# A nanobody against a Myxococcales muconolactone isomerase domain

A tyrosine on one of the target's helices stood out at this site, with three side chains from the starting nanobody's CDR2 gathered around it. The target was a muconolactone isomerase domain-containing protein from a Myxococcales bacterium. All structures, and every verdict on whether binding rose, fell or held, came from computation rather than measurement.

Target sequence: MRFLVISRQKPGLNDTQKQGLYQAVTAFHTNPGAVKVEADYALADRSGSYSVVDVPDRATLDAKMAAFAPFVTTEVLEVMPAAQG

Starting nanobody: QVQLQESGGGLVQAGDSLRLSCAASGRTDSIKPMGWFRQAPGKEREFVAGIVVSYGLTHYADFVKGRFTISRDNVKNTVYLQMNSLKPEDTAVYYCAAIAGVRDDGYNKPFIYWGQGTQVTVSS

Backbone model:
């Protein structure tokens, strides 16, 4: 299953929360598990990320995204190739 | 393939400053965590500082105590470590590191890429 994941840093994070987000990002890149990142962009204003991921199921994505929930707001959209769209 | 090349090391006196540079080339992404580690003779390699471009985040080891600053130029894919108020205890080989996913092999296996290291020697 393929998803577009848009994540933005919540407003008003203190330094401890920002360190928690740093740790969540580094932990994900160290061990993404069954999440295959097909595209990964930082927003130009550094407020967040825009990613396309391929995963076995939604539950796999949700489990990996749970570590981010205290720090970011996330929009997740199921997507497909627009080959003949 | 990511290649990392450090520069800017040298011999300085206690209290001096140095700026280390790490140029990344090859298949680089703007979102990958990058950072600096160091290794003194006979010791294990230890984390110094890290940077994540998404969310604008940095992290420092406790021994840094505000003396070092990490920054990144995403256009040049270069990471810097500004080291101020250097102490003899900072003497080490400093390594640049990057984590990069590999999309083409069907698995997102994290890779830790290391530079060759640059020697920093701080005399009293």
């Amino acid at each position: 299953m393929r998803f577009l994941v848009i994540s933005r840093q919540k407003p008003g994070l203190n330094d401890t929360q920002k360190q928690g987000l740093y740790q969540a990002v580094t932990a994900f890149h160290t061990n993404p598990g069954a999440v295959k990142v097909e595209a990964d962009y930082a927003l130009a204003d550094r407020s967040g990320s825009y990613s396309v991921v391929d995963v076995p199921d939604r539950a796999t994505l949700d489990a990996k995204m749970a570590a981010f929930a205290p720090f970011v707001t996330t929009e997740v959209l199921e997507v497909m190739p627009a080959a003949q769209g | 393939q990511v290649q990392l090349q450090e520069s800017g090391g040298g011999l300085v006196q206690a209290g001096d400053s140095l700026r280390l540079s790490c140029a990344a080339s090859g298949r680089t992404d703007s979102i990958k965590p990058m950072g600096w580690f160091r290794q003194a003779p006979g010791k294990e390699r230890e984390f110094v500082a890290g940077i994540v471009v998404s969310y604008g985040l940095t992290h420092y080891a406790d021994f840094v105590k505000g003396r070092f600053t990490i920054s990144r130029d995403n256009v040049k894919n270069t990471v810097y470590l500004q080291m101020n108020s250097l102490k003899p205890e900072d003497t080490a080989v400093y390594y640049c590191a990057a984590i990069a996913g590999v999309r083409d092999d069907g698995y997102n296996k994290p890779f830790i890429y290391w530079g060759q290291g640059t020697q920093v020697t701080v005399s009293s």

Numbering runs sequentially along each chain, without an antibody scheme. That tyrosine was the target's Tyr22, and the nanobody's CDR3 lay farther along, near the target's His29 and the strand from Lys36 to Glu38. Each candidate was built from, and compared with, the best design so far, called the parent. Replaced residues always belong to the nanobody.

## 1. Positions 33, 57 and 103

The first candidate had leucine in place of Pro33, valine in place of Leu57 and tyrosine in place of Arg103. On the target, the proline had touched His29, the leucine Lys18, Leu21 and Tyr22, and the arginine Glu38. The prediction was essentially level, so the parent stayed. Leu33 reached more of the helix, Val57 kept the same partners and Tyr103 hydrogen-bonded to the target's Asp40 backbone, but contacts lost at the nanobody's Thr58 and Ile99 may have offset the gains.

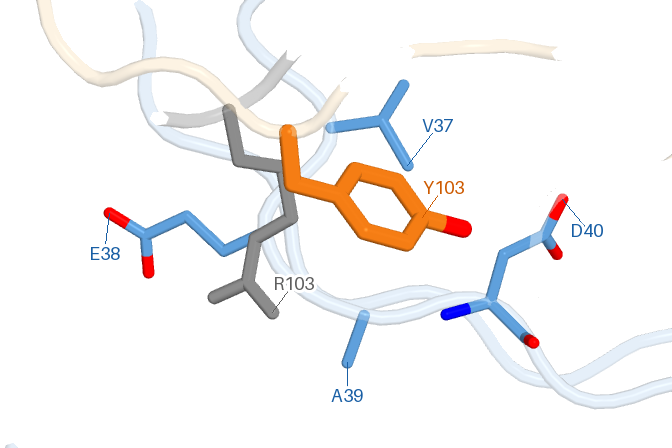
Tyrosine (orange) in place of Arg103 (gray), with target residues Val37 to Asp40 in blue. Here and below, any dashes link polar atoms that lie close in one sampled model; the text counts only contacts that most of the models share.

## 2. Positions 55 and 99

Next came glutamate in place of Tyr55 and leucine in place of Ile99. The tyrosine had nestled among target residues including Gln9, Leu21, Val25 and Val72, while the isoleucine met His29. Predicted affinity fell sharply, and no reliable pose emerged. Putting a charge in that largely nonpolar pocket was plausibly costly.

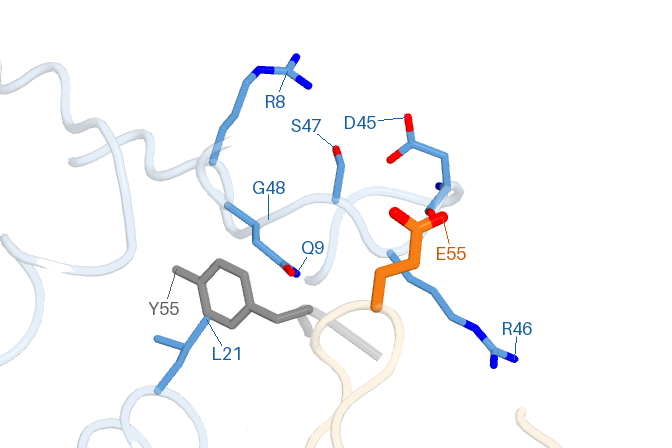
Glutamate in place of Tyr55, overlaid on the parent's pose near target Gln9, Leu21 and Arg46.

## 3. Positions 31, 52 and 55

This candidate carried proline in place of Ile31, serine in place of Val52 and phenylalanine in place of Tyr55. Ile31 had no steady partner, Val52 rested on the target's Tyr22 and Val25, and Tyr55 filled the pocket. It came out far behind in the prediction, with its placement uncertain. Lost nonpolar cover, a missing hydroxyl or a constrained CDR1 could each have contributed.

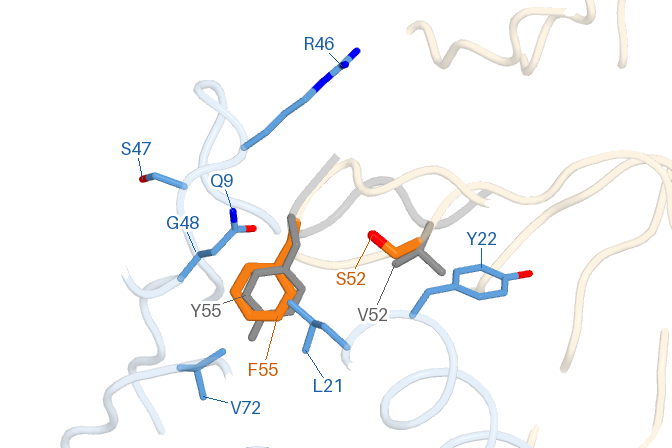
Phenylalanine in place of Tyr55 and serine in place of Val52, near target Gln9, Leu21 and Tyr22.

## 4. Positions 52 and 59

Isoleucine went in place of Val52, beside the target's Tyr22 and Val25, and lysine in place of His59, which had touched Tyr22 and hydrogen-bonded to Gln19. The modelled interface improved, and this became the parent. Both kept their neighbors, though the hydrogen bond disappeared, and the nanobody's Ser54 and Tyr107 gained contacts. Isoleucine's extra carbon may have fitted the helix more snugly, but neither replacement was tested alone.

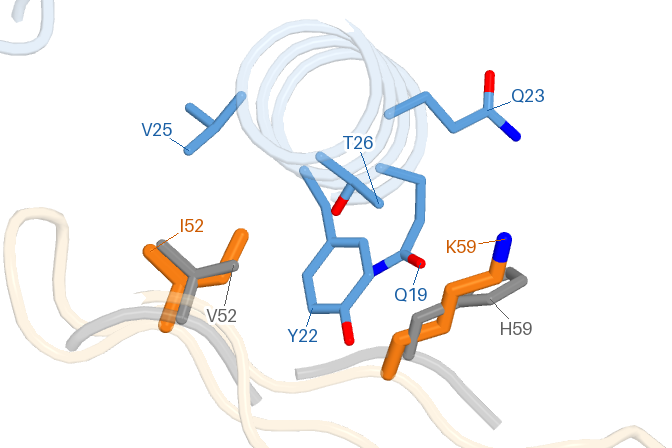
Lysine in place of His59 and isoleucine in place of Val52, near target Gln19, Tyr22 and Val25.

## 5. Positions 55 and 108

Threonine in place of Tyr55 was paired with lysine in place of Asn108. The pocket tyrosine now also hydrogen-bonded to the target's Ser49, and the asparagine paired backbone to backbone with Val37. The calculation strongly disfavored the combination. Lys108 kept that pairing and added a salt bridge to the target's Asp40, but Thr55 only grazed Arg46. Neighboring CDR2 contacts also vanished, probably outweighing the new ion pair.

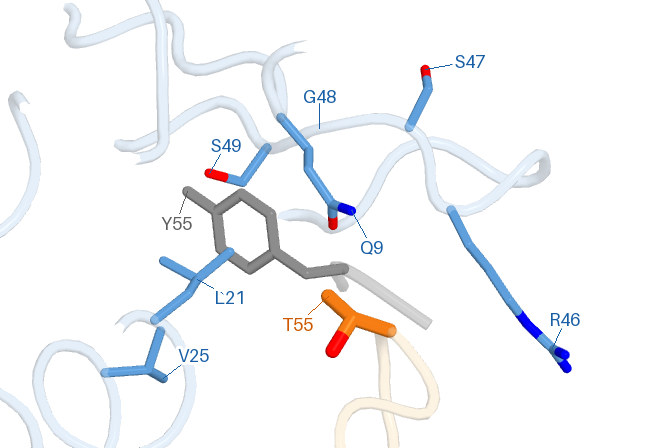
Threonine in place of Tyr55, near target Gln9, Val25, Arg46 and Ser49.

## 6. Positions 52, 59 and 112

Here valine stood in place of Ile52, histidine in place of Lys59 and leucine in place of Ile112. The first two positions shared the target's Tyr22, while Ile112 had no lasting contact. By the model, this candidate was less likely to bind. His59 recovered its bond to the target's Gln19, but the recent Ser54 and Tyr107 contacts went. Since Leu112 also stayed clear of the target, undoing the earlier pair was the likelier cause.

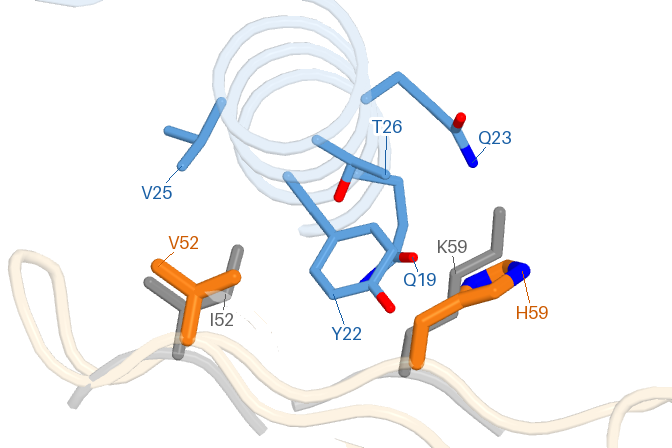
Valine in place of Ile52 and histidine in place of Lys59, near target Gln19, Tyr22 and Val25.

## 7. Positions 50 and 56

The replacements were leucine in place of Gly50 and tyrosine in place of Gly56, glycines that had brushed the target's Tyr22 and Arg46, respectively. The modelled interface deteriorated badly, leaving no dependable pose. Glycine permits close approach and unusual backbone angles, and either position may have needed that freedom.

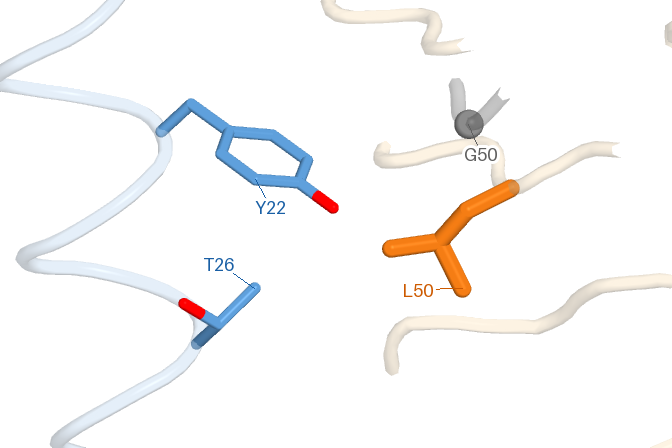
Leucine in place of Gly50, near target Tyr22 and Thr26.

## 8. Positions 55, 59 and 99

This candidate put leucine in place of Tyr55, histidine in place of Lys59 and leucine in place of Ile99. The old residues had occupied the target's pocket, its Gln19 and Tyr22 patch, and the surface of His29, respectively. Predicted affinity rose, and all three were carried forward. Leu55 kept the backbone bond to the target's Gln9 and touched Val25 and Gly48, His59 hydrogen-bonded to Gln19 and Gln23, and Leu99 added Thr30. A better hold on the helix may have compensated for the emptier pocket.

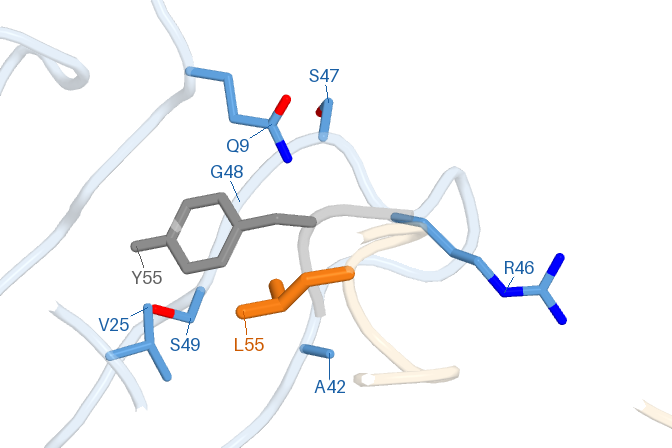
Leucine in place of Tyr55, near target Gln9, Val25 and Gly48.

## 9. Positions 51 and 57

Serine was tried in place of Ile51, which skimmed the target's Tyr22, with lysine in place of Leu57, which lay against Lys18, Leu21 and Tyr22. The candidate was far less likely to bind, by the model, and could not be placed with confidence. Lysine would bring like charge toward the target's Lys18, while serine might weaken the loop's hydrophobic support.

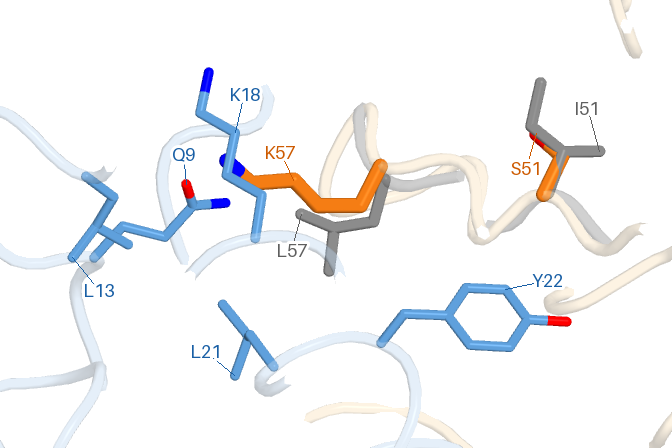
Lysine in place of Leu57 and serine in place of Ile51, overlaid on the parent's pose near target Lys18, Leu21 and Tyr22.

## 10. Positions 50 and 103

Alanine in place of Gly50, close to the target's Tyr22, came with lysine in place of Arg103, which hydrogen-bonded to the target's Glu38 backbone. Predicted affinity dropped steeply, and the pose became uncertain. Perhaps even a methyl group crowded position 50, although lysine's shorter reach could also have mattered.

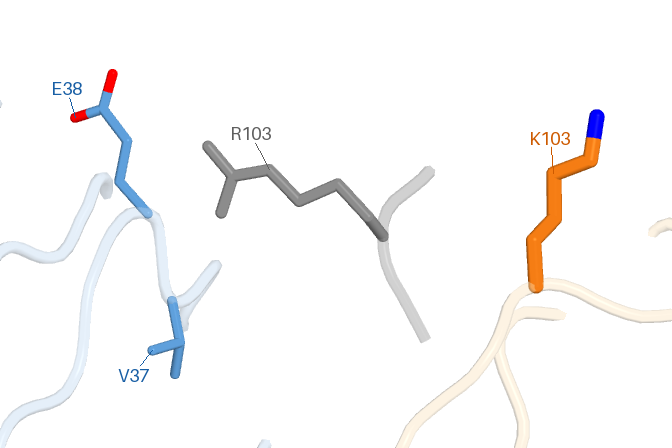
Lysine in place of Arg103, overlaid on the parent's pose near target Val37 and Glu38.

## 11. Positions 55 and 57

Phenylalanine went in place of Leu55 and proline in place of Leu57, leucines that had met the target around Val25 and Leu21, respectively. The pair was heavily disfavored by the calculation, with no settled binding mode. Proline could have distorted CDR2, but phenylalanine could not be cleared of blame.

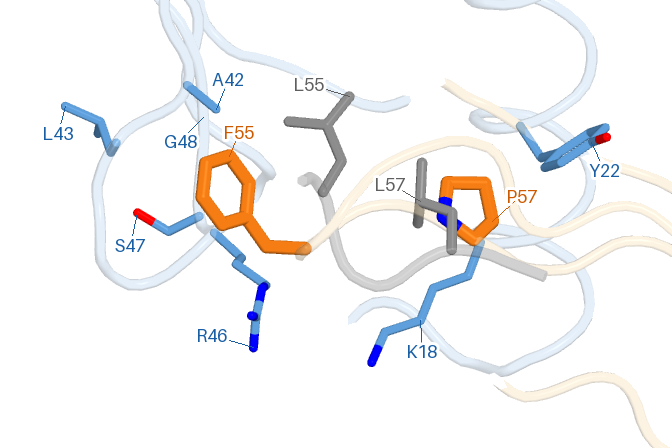
Phenylalanine in place of Leu55 and proline in place of Leu57, overlaid on the parent's pose near target Lys18, Tyr22 and Arg46.

## 12. Positions 55 and 107

This candidate had alanine in place of Leu55, at the pocket, and leucine in place of Tyr107, which covered the target's Lys36 to Glu38 and hydrogen-bonded to its Asp54. It fell far behind in the prediction and lacked a trustworthy pose. Trimming side chains in both loops probably removed too much support.

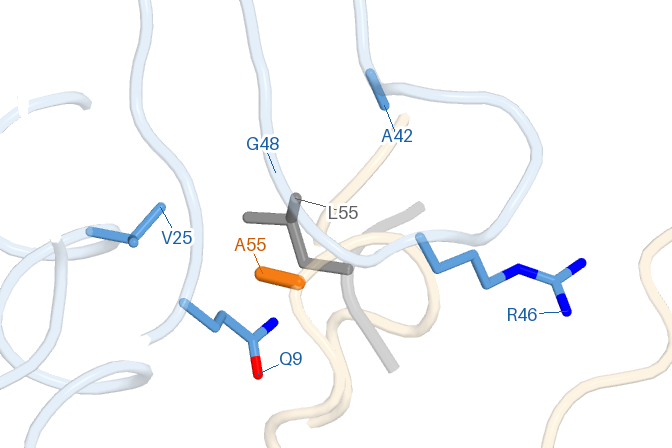
Alanine in place of Leu55, overlaid on the parent's pose near target Gln9, Val25 and Gly48.

## 13. Positions 54 and 59

Threonine in place of Ser54 accompanied isoleucine in place of His59. The serine had lightly touched the target's Ala42, Leu43 and Arg46, and the histidine had bonded to Gln19 and Gln23. The modelled interface deteriorated markedly. Thr54 met the target's Ala42 and Ile59 lay against Lys18, Gln19 and Tyr22, without those bonds. Lysine had been tolerated without them too, so this polar patch may instead have disliked a wholly nonpolar, branched side chain, or threonine may have shifted the loop.

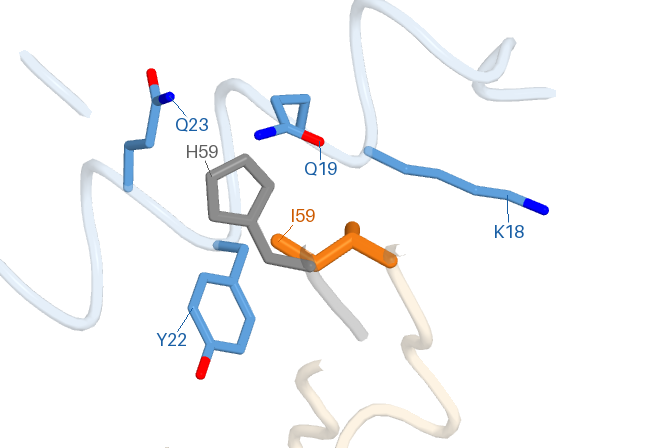
Isoleucine in place of His59, near target Lys18, Gln19, Tyr22 and Gln23.

## 14. Positions 55 and 58

Isoleucine stood in place of Leu55, next to the target's Val25 and Gly48, and leucine in place of Thr58, which grazed Gln19 and Tyr22. The calculation went strongly against this candidate and gave no secure pose. Branching close to the backbone may have strained the turn at position 55.

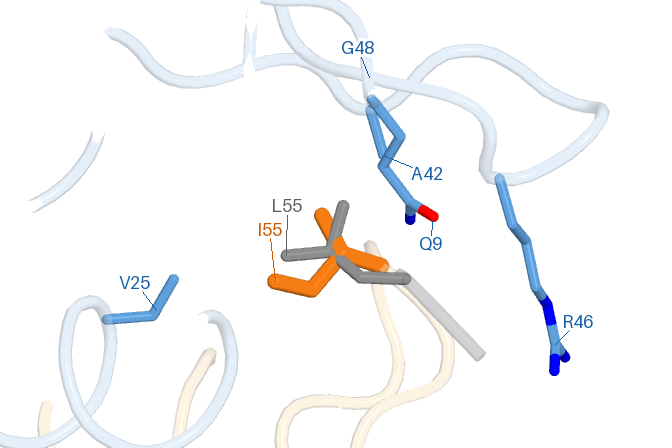
Isoleucine in place of Leu55, near target Gln9, Val25 and Gly48.

## 15. Positions 55 and 103

Isoleucine in place of Leu55, at the pocket, was now combined with glycine in place of Arg103, the partner of the target's Glu38 backbone. Predicted affinity again fell a long way, with the pose unresolved. The shared isoleucine was the natural suspect, though removing the arginine might have been damaging by itself.

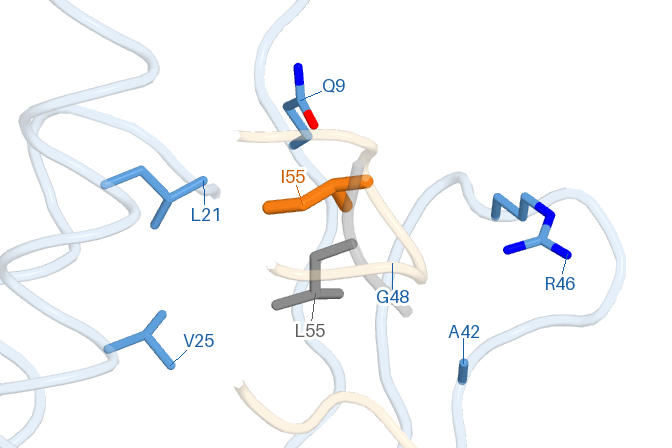
Isoleucine in place of Leu55, near target Gln9, Leu21 and Val25.

## 16. Positions 53 and 55

Arginine went in place of Val53, whose backbone bonded to the target's Arg46, and phenylalanine in place of Leu55, beside Val25 and Gly48. The candidate came out far behind in the prediction. Yet Phe55 refilled the pocket much as tyrosine had, and Arg53 touched the target's Ala42, so the contacts did not readily explain the loss. Repulsion from the target's Arg46 was one possibility.

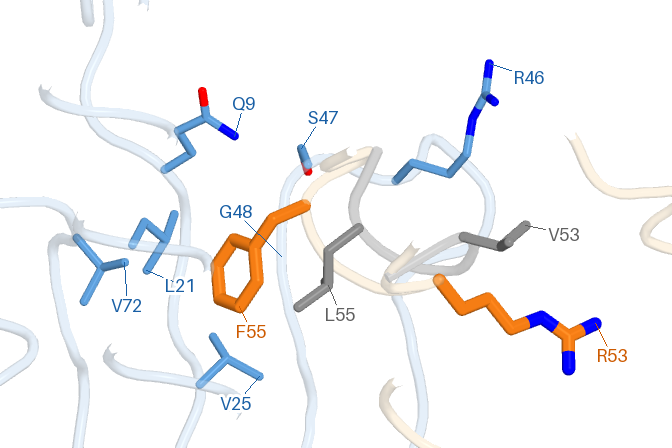
Phenylalanine in place of Leu55 and arginine in place of Val53, near target Gln9, Val25, Arg46 and Val72.

## 17. Positions 33 and 101

This candidate carried asparagine in place of Pro33, then resting on the target's Thr26, and tryptophan in place of Gly101, which had no steady contact. The calculation favored it, and it became the parent. Asn33 hydrogen-bonded to the target's Thr26 and His29. Trp101 spread over Phe28, His29, Pro32 and Val37 and bonded to the His29 backbone, while the nanobody's Leu55 lost its pocket contacts. The indole's broad face and polar NH seemed well suited to this patch, though the asparagine may have shared the credit.

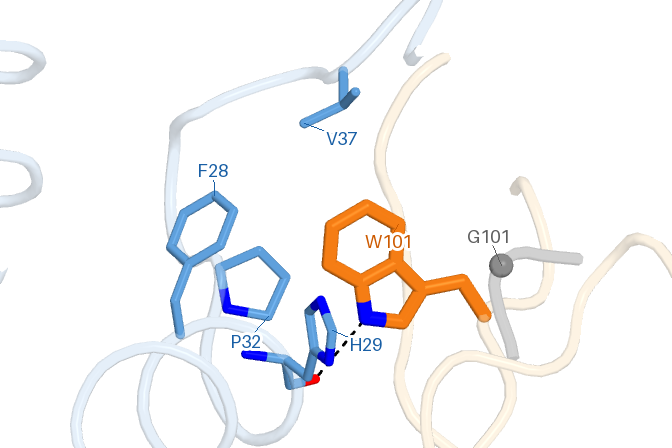
Tryptophan in place of Gly101, near target Phe28, His29, Pro32 and Val37.

## 18. Positions 99 and 107

Phenylalanine was put in place of Leu99, which touched the target's His29 and Thr30, and arginine in place of Tyr107, which lay on Lys36. By the model, binding became much less likely. Phe99 kept the same partners, whereas Arg107 made no steady contact. Exchanging a ring for a positive charge beside the target's lysine was a plausible cause.

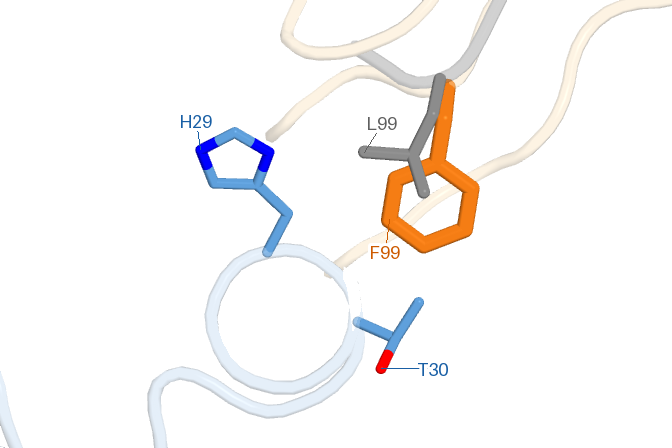
Phenylalanine in place of Leu99, near target His29 and Thr30.

## The resulting design

Candidate 17 was the best overall, far ahead of the start in the prediction and with a confidently modelled interface. It differed from the start at Asn33, Ile52, Leu55, Leu99 and Trp101.

Final nanobody: QVQLQESGGGLVQAGDSLRLSCAASGRTDSIKNMGWFRQAPGKEREFVAGIIVSLGLTHYADFVKGRFTISRDNVKNTVYLQMNSLKPEDTAVYYCAALAWVRDDGYNKPFIYWGQGTQVTVSS

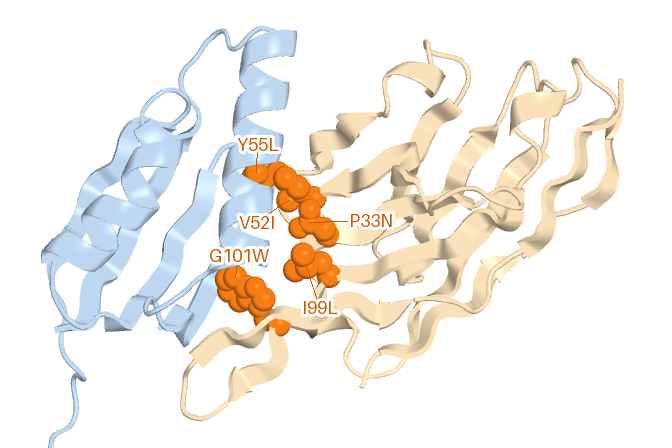
The final complex, with the target pale blue, the nanobody pale orange and the side chains that differ from the start as orange spheres.

## What the predictions favored

The predictions favored nonpolar cover along the target's helix: Ile52 and Leu57 around its Leu21, Tyr22 and Val25, and Leu99 and Pro110 near its Thr30. Polar partners suited the helix's exposed side chains, with His59 bonding to the target's Gln19 and Gln23, and Asn33 to its Thr26 and His29. In CDR3, the large aromatic Trp101 covered the patch between the target's Phe28 and Val37, Tyr107 lay on its Lys36, and Arg103 and Asn108 bonded to its Val37 backbone.

The nanobody's CDR2 appeared to need its shape preserved, with backbone bonds from Val53 and Ser54 to the target's Arg46 and from Thr58 to its Gln19. Only tyrosine or leucine at position 55 appeared in favored designs, although the final leucine no longer held the pocket. The calculations argued against enlarging the nanobody's Gly50 or Gly56, replacing Tyr107, or adding positive charge near the target's Lys18, Lys36 or Arg46. Because replacements always came in groups, these preferences remained inferences about individual positions.